The target is a Z-binding domain-containing protein from Bacillota.

Target sequence: MEEIKAKILEYLEGVSKEKPRVIAEKLGFKKKEVDKACSDLAKEGKIEYLYIGTSFVTLAGRDHTPG

Starting minibinder sequence: SNLSFEQRADLAKERLDREARELMRAAPSGELADRIDDVRVYYTSVLINILRKHKAGASRAELEAYFRRSTAHVNAPPALARIMEQIVADLASQ

Computed backbone of the complex, before any changes:
Amino acid sequence: MEEIKAKILEYLEGVSKEKPRVIAEKLGFKKKEVDKACSDLAKEGKIEYLYIGTSFVTLAGRDHTPG
Amino acid sequence: SNLSFEQRADLAKERLDREARELMRAAPSGELADRIDDVRVYYTSVLINILRKHKAGASRAELEAYFRRSTAHVNAPPALARIMEQIVADLASQ
Repeated sequence: MEEIKAKILEYLEGVSKEKPRVIAEKLGFKKKEVDKACSDLAKEGKIEYLYIGTSFVTLAGRDHTPG
Repeated sequence: SNLSFEQRADLAKERLDREARELMRAAPSGELADRIDDVRVYYTSVLINILRKHKAGASRAELEAYFRRSTAHVNAPPALARIMEQIVADLASQ
């Protein structure tokens, strides 16, 4: 689990946001494992979720406000 | 017995996961099942944030306002939206 969380954080450093499904595909983890890891990271305050027609995750503190 | 807000929030997440899984099994298409799963994931994050706001001293009214503001743009499957509304109302009632 800690390895999965670290790889997710590393992946998110390179993008503004990403779908959990795409993270699972790109990193080679099961969607369920990514969902669990993202839930833990959100509880720790390290990531946040956005809903823009579908769910995305992003590193905490990034600004996605339009304009 | 008297559960803490954190314990009730954990049970609420478990309820959300269980109910969403049931809706996914009953969904007439894989597209709808995937939609339910996407909204479930986001709703889980809203519950996490409600717990964090409660720990920071947010009132019942502030938690309800946050829920409405954070989900106003989500066109959730109606059955899942009803479940989430019940969950948040139960959490905010105490």

Every structure and outcome here is computed rather than measured, with each effect coming from a comparison of predicted interfaces.

The first variant changes binder Asp38 to Trp. This helix 2 aspartate forms a salt bridge with target Arg21, a hydrogen bond to target Thr54 and a backbone hydrogen bond to target Ser55. Is the variant predicted to bind more strongly or more weakly than the starting design? Far more weakly. It has no reliable docked position, probably because a bulky, uncharged ring cannot replace a small carboxylate among polar partners. The starting design remains the incumbent, the best design so far and the base for the next edit.

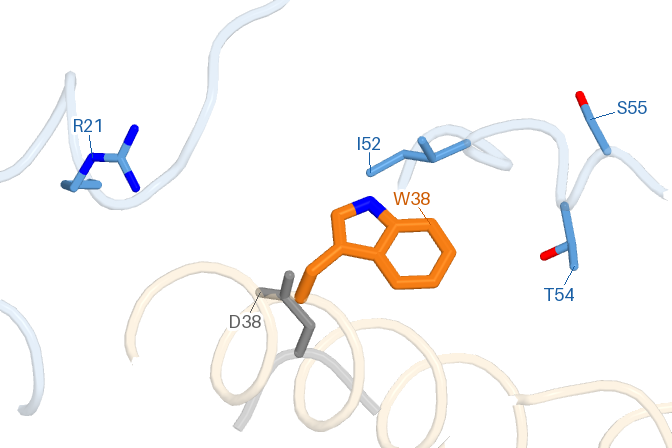
Binder Asp38 to Trp near target Arg21, Thr54 and Ser55, with the old side chain gray, the new one orange and target residues blue. Throughout, dashed lines are the polar contacts of just the one model drawn; only those that persist from model to model count as bonds in the text.

Binder Val74 sits in a loop and rests against target Tyr51. True or false: changing Val74 to Trp loosens predicted binding. True, the variant is expected to bind less tightly than the incumbent. Its placement is uncertain, but tryptophan may simply need more room than this spot offers.

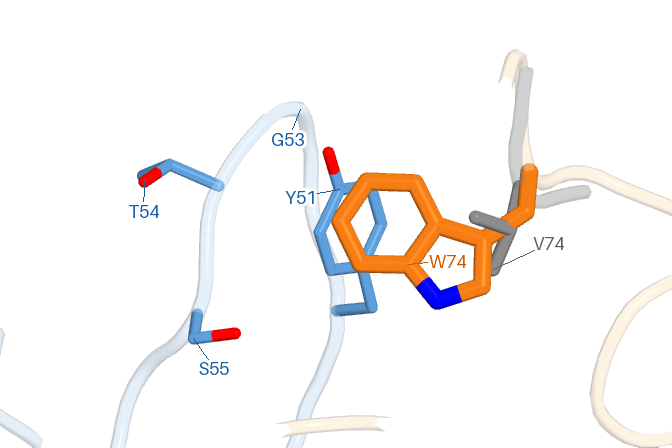
Binder Val74 to Trp, laid onto the incumbent's pose, near target Tyr51, Gly53, Thr54 and Ser55.

In the same loop, binder His73 lies against target Tyr51 and hydrogen-bonds to its backbone. What does His73 to Leu do to binding? It weakens predicted binding, and no dependable pose emerges. Leucine can pack but its side chain cannot hydrogen-bond, which suggests that histidine's polar contact matters.

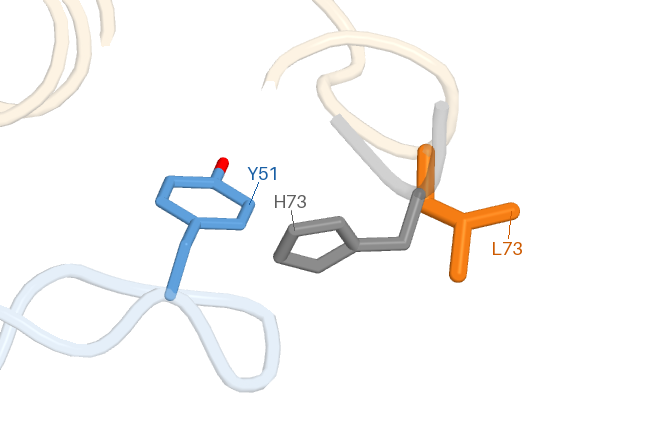
Binder His73 to Leu beside target Tyr51.

The next variant combines binder Asp38 to Ser with His73 to Asn, altering the partner of target Arg21, Thr54 and Ser55 along with a partner of target Tyr51. In which direction does the pair push predicted binding? Downward, leaving the binder's position unresolved. Both replacements are polar, but serine lacks the charge and asparagine the ring, and either loss could be responsible.

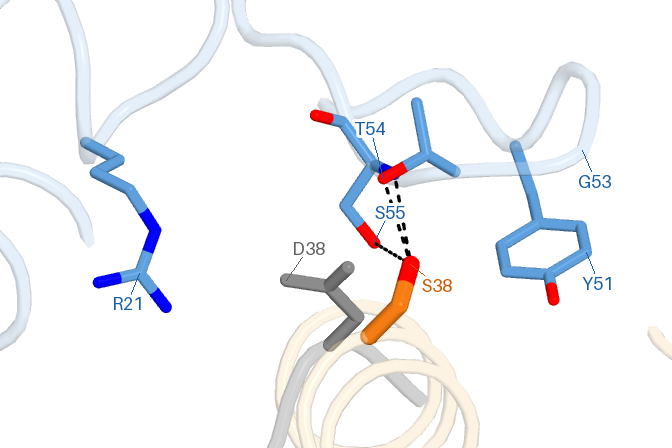
Binder Asp38 to Ser near target Arg21, Thr54 and Ser55.

Binder Thr44, in helix 2, only grazes target Ser39. Which better describes the Thr44 to Pro variant, a stronger binder than the incumbent or a weaker one? A much weaker one, by prediction, with no trustworthy pose. There is little contact to lose here, so the likely cause is proline distorting the helix that supplies most of the interface.

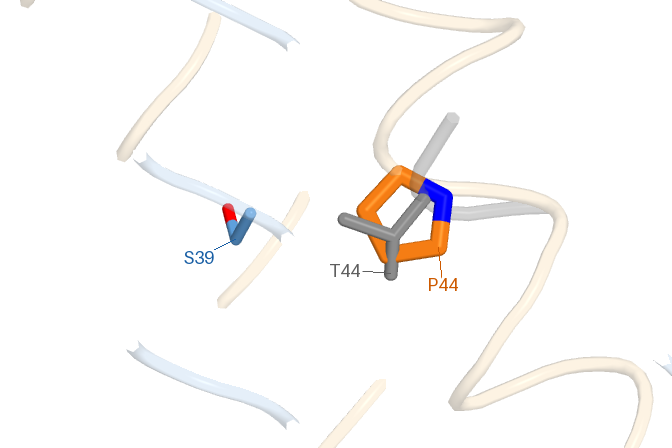
Binder Thr44 to Pro, laid onto the incumbent's pose, beside target Ser39.

Over in helix 1, binder Lys13 also brushes target Ser39. True or false: the Lys13 to Ile variant is predicted to bind less tightly than the incumbent. False; its modelled binding is far tighter, and it becomes the incumbent. Ile13 just reaches target Lys43, while binder Asp34 loses its salt bridge to target Arg21. These contacts do not explain the gain, though removing a positive charge near target Lys43, or improving the binder's own packing, might.

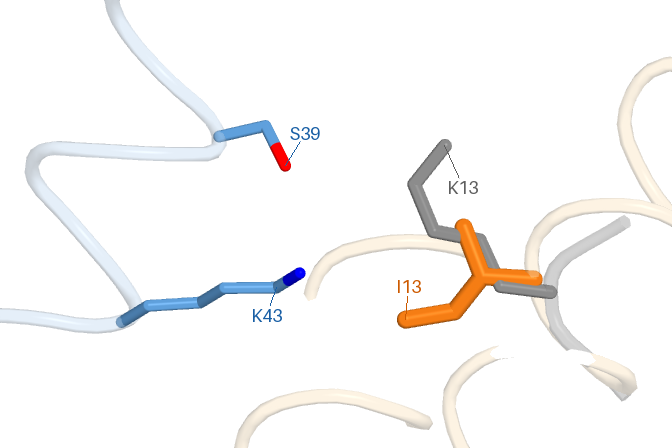
Binder Lys13 to Ile near target Ser39 and Lys43.

With Ile13 carried forward, binder Arg52 to Leu is paired with Ala92 to Leu. Arg52, in helix 2, hydrogen-bonds to the backbone of target Lys43, while Ala92, in helix 4, has no lasting contact with the target. What do these edits do to binding? Nothing notable; predicted binding holds steady, and neither is kept. Leu52 skims target Ala42 and Lys43, and Leu92 stays out of the interface. The hydrogen bond seems dispensable, unless the edits offset each other.

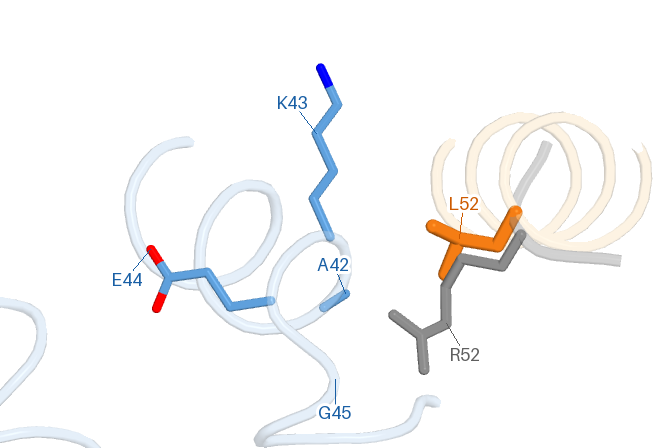
Binder Arg52 to Leu near target Ala42, Lys43, Glu44 and Gly45.

In the incumbent, binder Asp38 nestles against target Thr54 and Ser55 and hydrogen-bonds with both. Which way does Asp38 to Glu push predicted binding? Steeply downward, and the complex has no convincing arrangement. Glutamate keeps the charge but adds a methylene group, so the site appears to depend on exactly where the carboxylate sits.

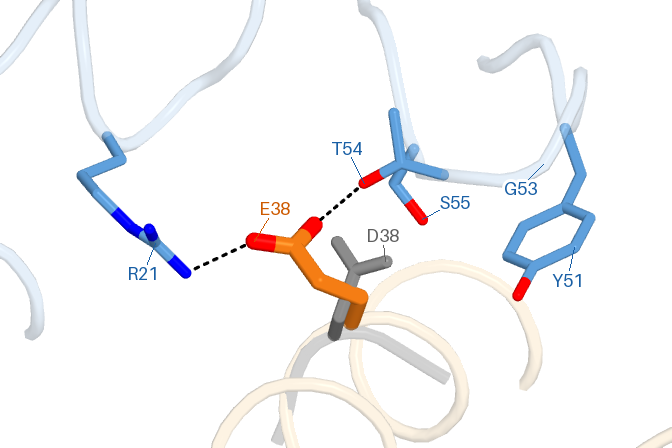
Binder Asp38 to Glu near target Arg21, Thr54 and Ser55.

Binder Ile48, in helix 2, leans on Ser39, Ala42 and Lys43 of a target helix. Does Ile48 to Glu make a stronger binder or a weaker one? A far weaker one in the prediction, with its docking left in doubt. Although the nearby lysine could attract an acid, this patch probably needs a nonpolar cover, and burying a charge against alanine would be costly.

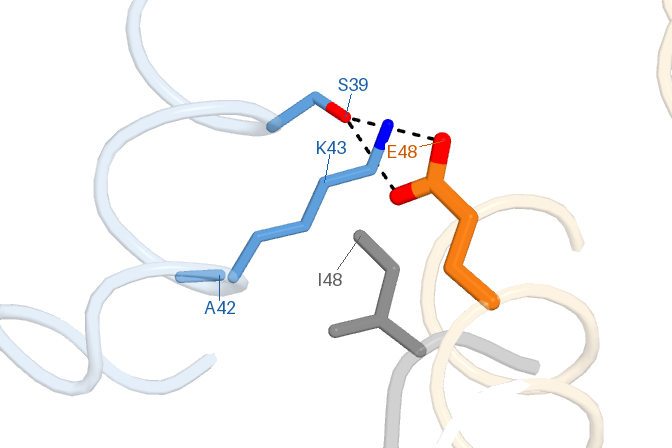
Binder Ile48 to Glu near target Ser39, Ala42 and Lys43.

Also in binder helix 2, Asp37 to Glu comes together with Val39 to Leu. Asp37 forms a salt bridge with target Lys31 while lying near the like-charged target Asp35, and Val39 touches target Tyr51. True or false: this variant has looser predicted binding than the incumbent. True, and by a wide margin. It cannot be placed with confidence. Both edits preserve chemistry while adding length, so crowding is plausible, but neither can be singled out.

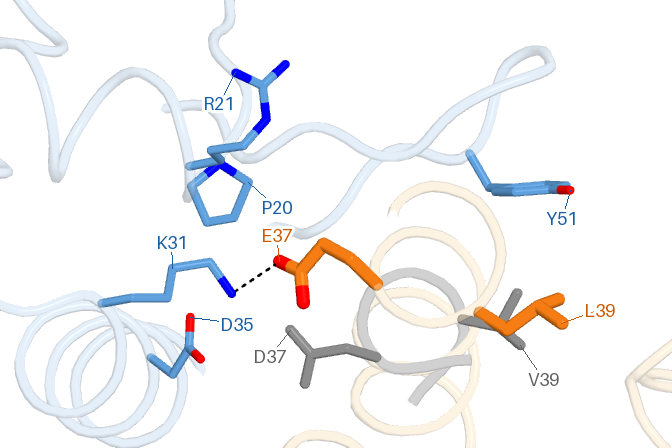
Binder Asp37 to Glu and Val39 to Leu near target Arg21, Lys31, Asp35 and Tyr51.

The binder's own Arg21, in helix 1, and Ala81, in helix 4, make no consistent contact with the target. What do Arg21 to Asp and Ala81 to Arg together do to binding? They strengthen predicted binding, and both join Ile13 in the new incumbent. Asp21 lightly touches target Lys32, Arg81 finds no regular target partner, and binder Asp34 regains its salt bridge with target Arg21. Swapping positive for negative near a lysine may help, though the edits' contributions are not separated.

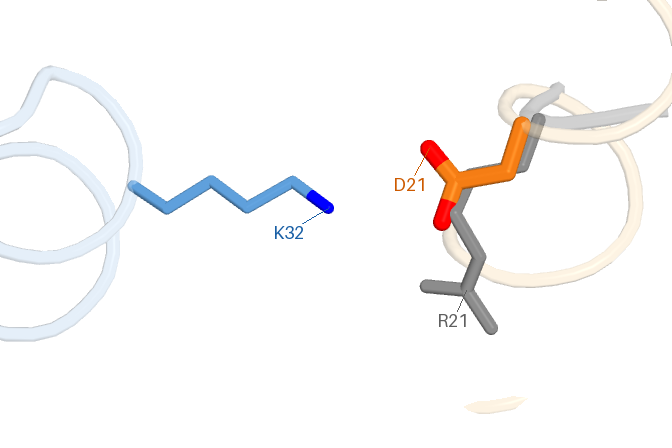
Binder Arg21 to Asp beside target Lys32.

Back in binder helix 2, Ser45 lies against target Tyr49, and Ile48 covers target Ser39, Ala42 and Lys43. In which direction do Ser45 to Glu and Ile48 to Thr push predicted binding? Sharply downward, with no well-defined pose. Glutamate may crowd the tyrosine, threonine may provide too little nonpolar surface, or both may contribute.

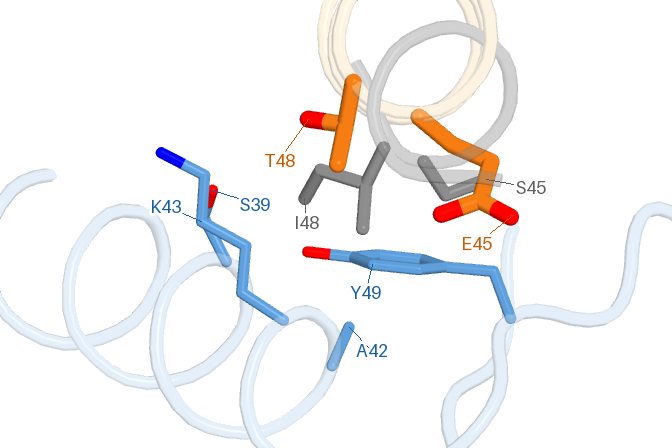
Binder Ser45 to Glu and Ile48 to Thr near target Ser39, Ala42, Lys43 and Tyr49.

Another variant pairs binder Ser45 to Leu with His73 to Thr, replacing residues that contact target Tyr49 and Tyr51, respectively. Is it a stronger binder than the incumbent or a weaker one? It is predicted to be much weaker, and its contacts are too uncertain to read. Leucine could be too bulky beside Tyr49, but earlier variants lacking His73 also suffer, so the blame cannot be assigned.

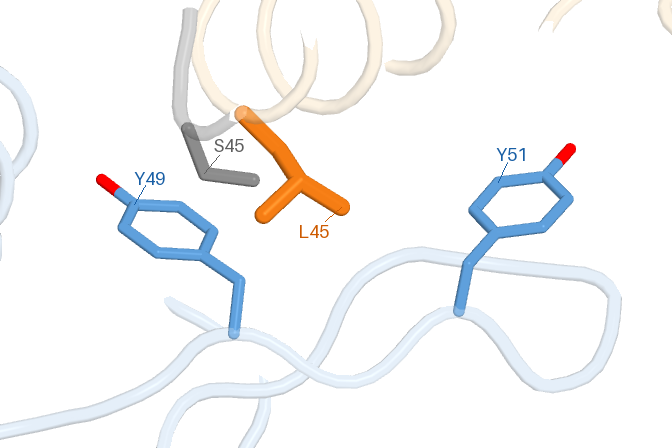
Binder Ser45 to Leu near target Tyr49 and Tyr51.

Binder Asp38 still hydrogen-bonds with target Thr54 and with the side chain and backbone of target Ser55. True or false: Asp38 to Thr makes predicted binding less tight. True, far less tight. Thr38 stays against target Thr54 and keeps its own backbone bond to target Ser55, but the side-chain hydrogen bonds vanish. Binder Val39 also leaves target Tyr51, and binder Tyr42 leaves target Tyr49 and Leu50. The aspartate's bonds seem to seat this whole stretch of helix.

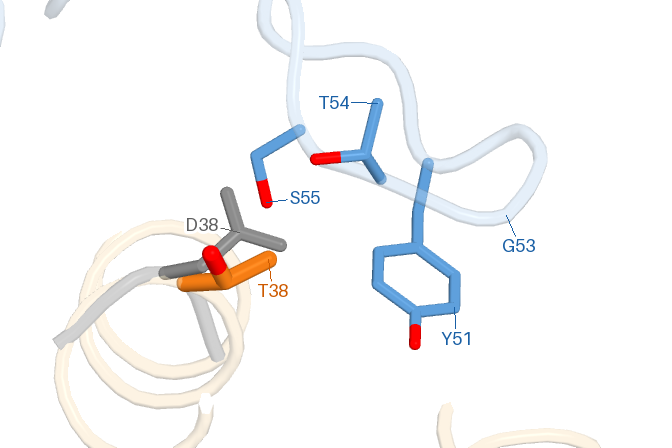
Binder Asp38 to Thr near target Tyr51, Gly53, Thr54 and Ser55.

Binder Ser45 to Gly removes the side chain that rests on target Tyr49. What does this do to binding? It greatly strengthens predicted binding, and the variant becomes the incumbent. Gly45 hardly meets the tyrosine, but binder Val41 now presses against target Ser55, and binder Tyr42 gains a backbone hydrogen bond to that serine. Glycine usually destabilizes a helix, yet here it probably allows a closer approach. That would also fit the poor showing of the variants with Glu45 or Leu45, though each has a second edit.

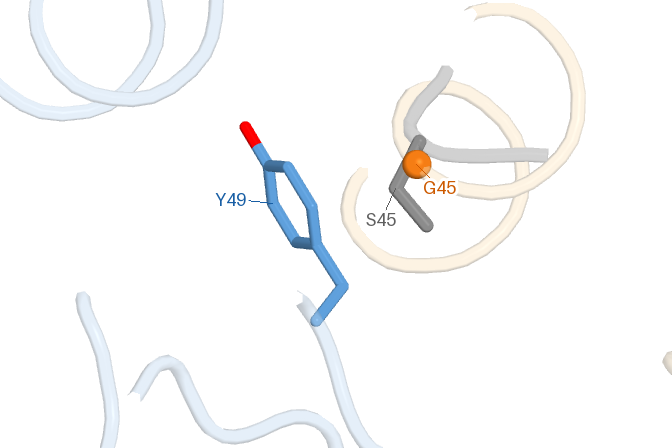
Binder Ser45 to Gly beside target Tyr49.

With Gly45 in place, binder Val41 in helix 2 contacts target Tyr49 and Ser55. Where does Val41 to Asp push predicted binding? Nowhere much, so valine stays. Asp41 sits against target Pro20 and pairs with target Lys31, close to the like-charged target Asp35. Binder Asp17 gains a salt bridge to target Lys32, but binder Asp38 loses a hydrogen bond to target Ser55, and binder Val39 loses touch with target Tyr51. The gains and losses appear to cancel.

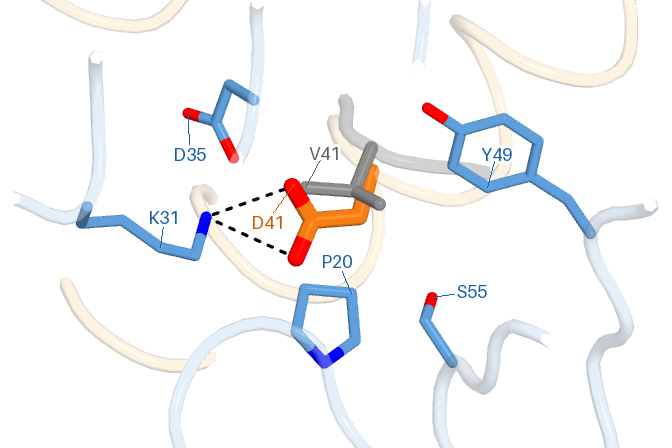
Binder Val41 to Asp near target Pro20, Lys31, Asp35, Tyr49 and Ser55.

Binder Asp21, in helix 1, now forms a salt bridge with target Lys32. Which better describes the Asp21 to Leu variant, stronger or weaker? Neither; its predicted binding is about equivalent, and the incumbent stands. Leu21 makes no persistent target contact, so the bridge seems to add little. The earlier gain may owe more to losing binder Arg21, or to adding Arg81, than to aspartate itself.

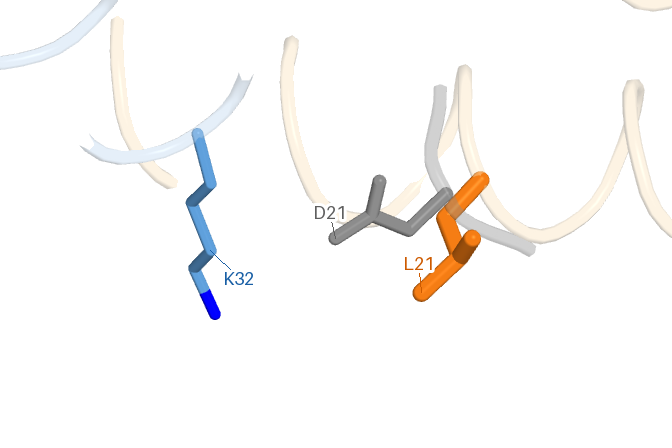
Binder Asp21 to Leu beside target Lys32.

Binder Arg40, in helix 2, forms a salt bridge with target Asp35 near the positively charged target Lys31. True or false: the Arg40 to Lys variant is predicted to bind less tightly. False; computed binding is roughly equal, and the edit is not kept. Lys40 preserves the bridge and lies near target Lys32 instead. Binder Asp17 gains a salt bridge with that lysine, and binder Arg35 a hydrogen bond to target Tyr51. Either positive side chain apparently serves.

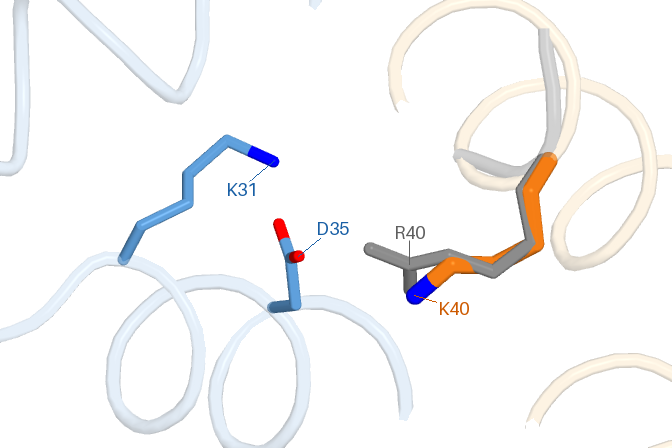
Binder Arg40 to Lys near target Lys31 and Asp35.

The best design overall carries Lys13 to Ile, Arg21 to Asp, Ser45 to Gly and Ala81 to Arg. Its interface is confidently modelled, and it is predicted to bind far better than the starting design.

Final sequence: SNLSFEQRADLAIERLDREADELMRAAPSGELADRIDDVRVYYTGVLINILRKHKAGASRAELEAYFRRSTAHVNAPPALRRIMEQIVADLASQ

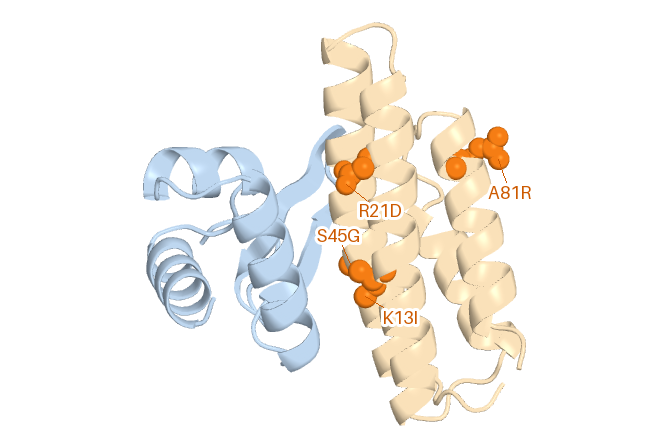
The whole final complex, with the target pale blue, the binder pale orange and side chains that differ from the start as orange spheres.

The predictions favor a binder whose helix 2 lies close against the target strands bearing Tyr49, Tyr51, Thr54 and Ser55. They call for aspartate at binder position 38, where even glutamate does badly, and glycine at 45. Binder Val39, Tyr42, His73 and Val74 gather around the target's tyrosines, with the hydrogen-bonding histidine preferred at 73 and compact valine over tryptophan at 74. Nonpolar Ile48 covers the neighboring target helix.

Around that core, binder Asp37 meets target Lys31, and either arginine or lysine at binder position 40 meets target Asp35. Isoleucine is strongly favored over lysine at binder position 13, while 41 accepts valine or aspartate and 21 accepts aspartate or leucine. The predictions argue against proline within helix 2, an acid at 48, any of the tested substitutes for Asp38, and extra bulk facing the target's tyrosines.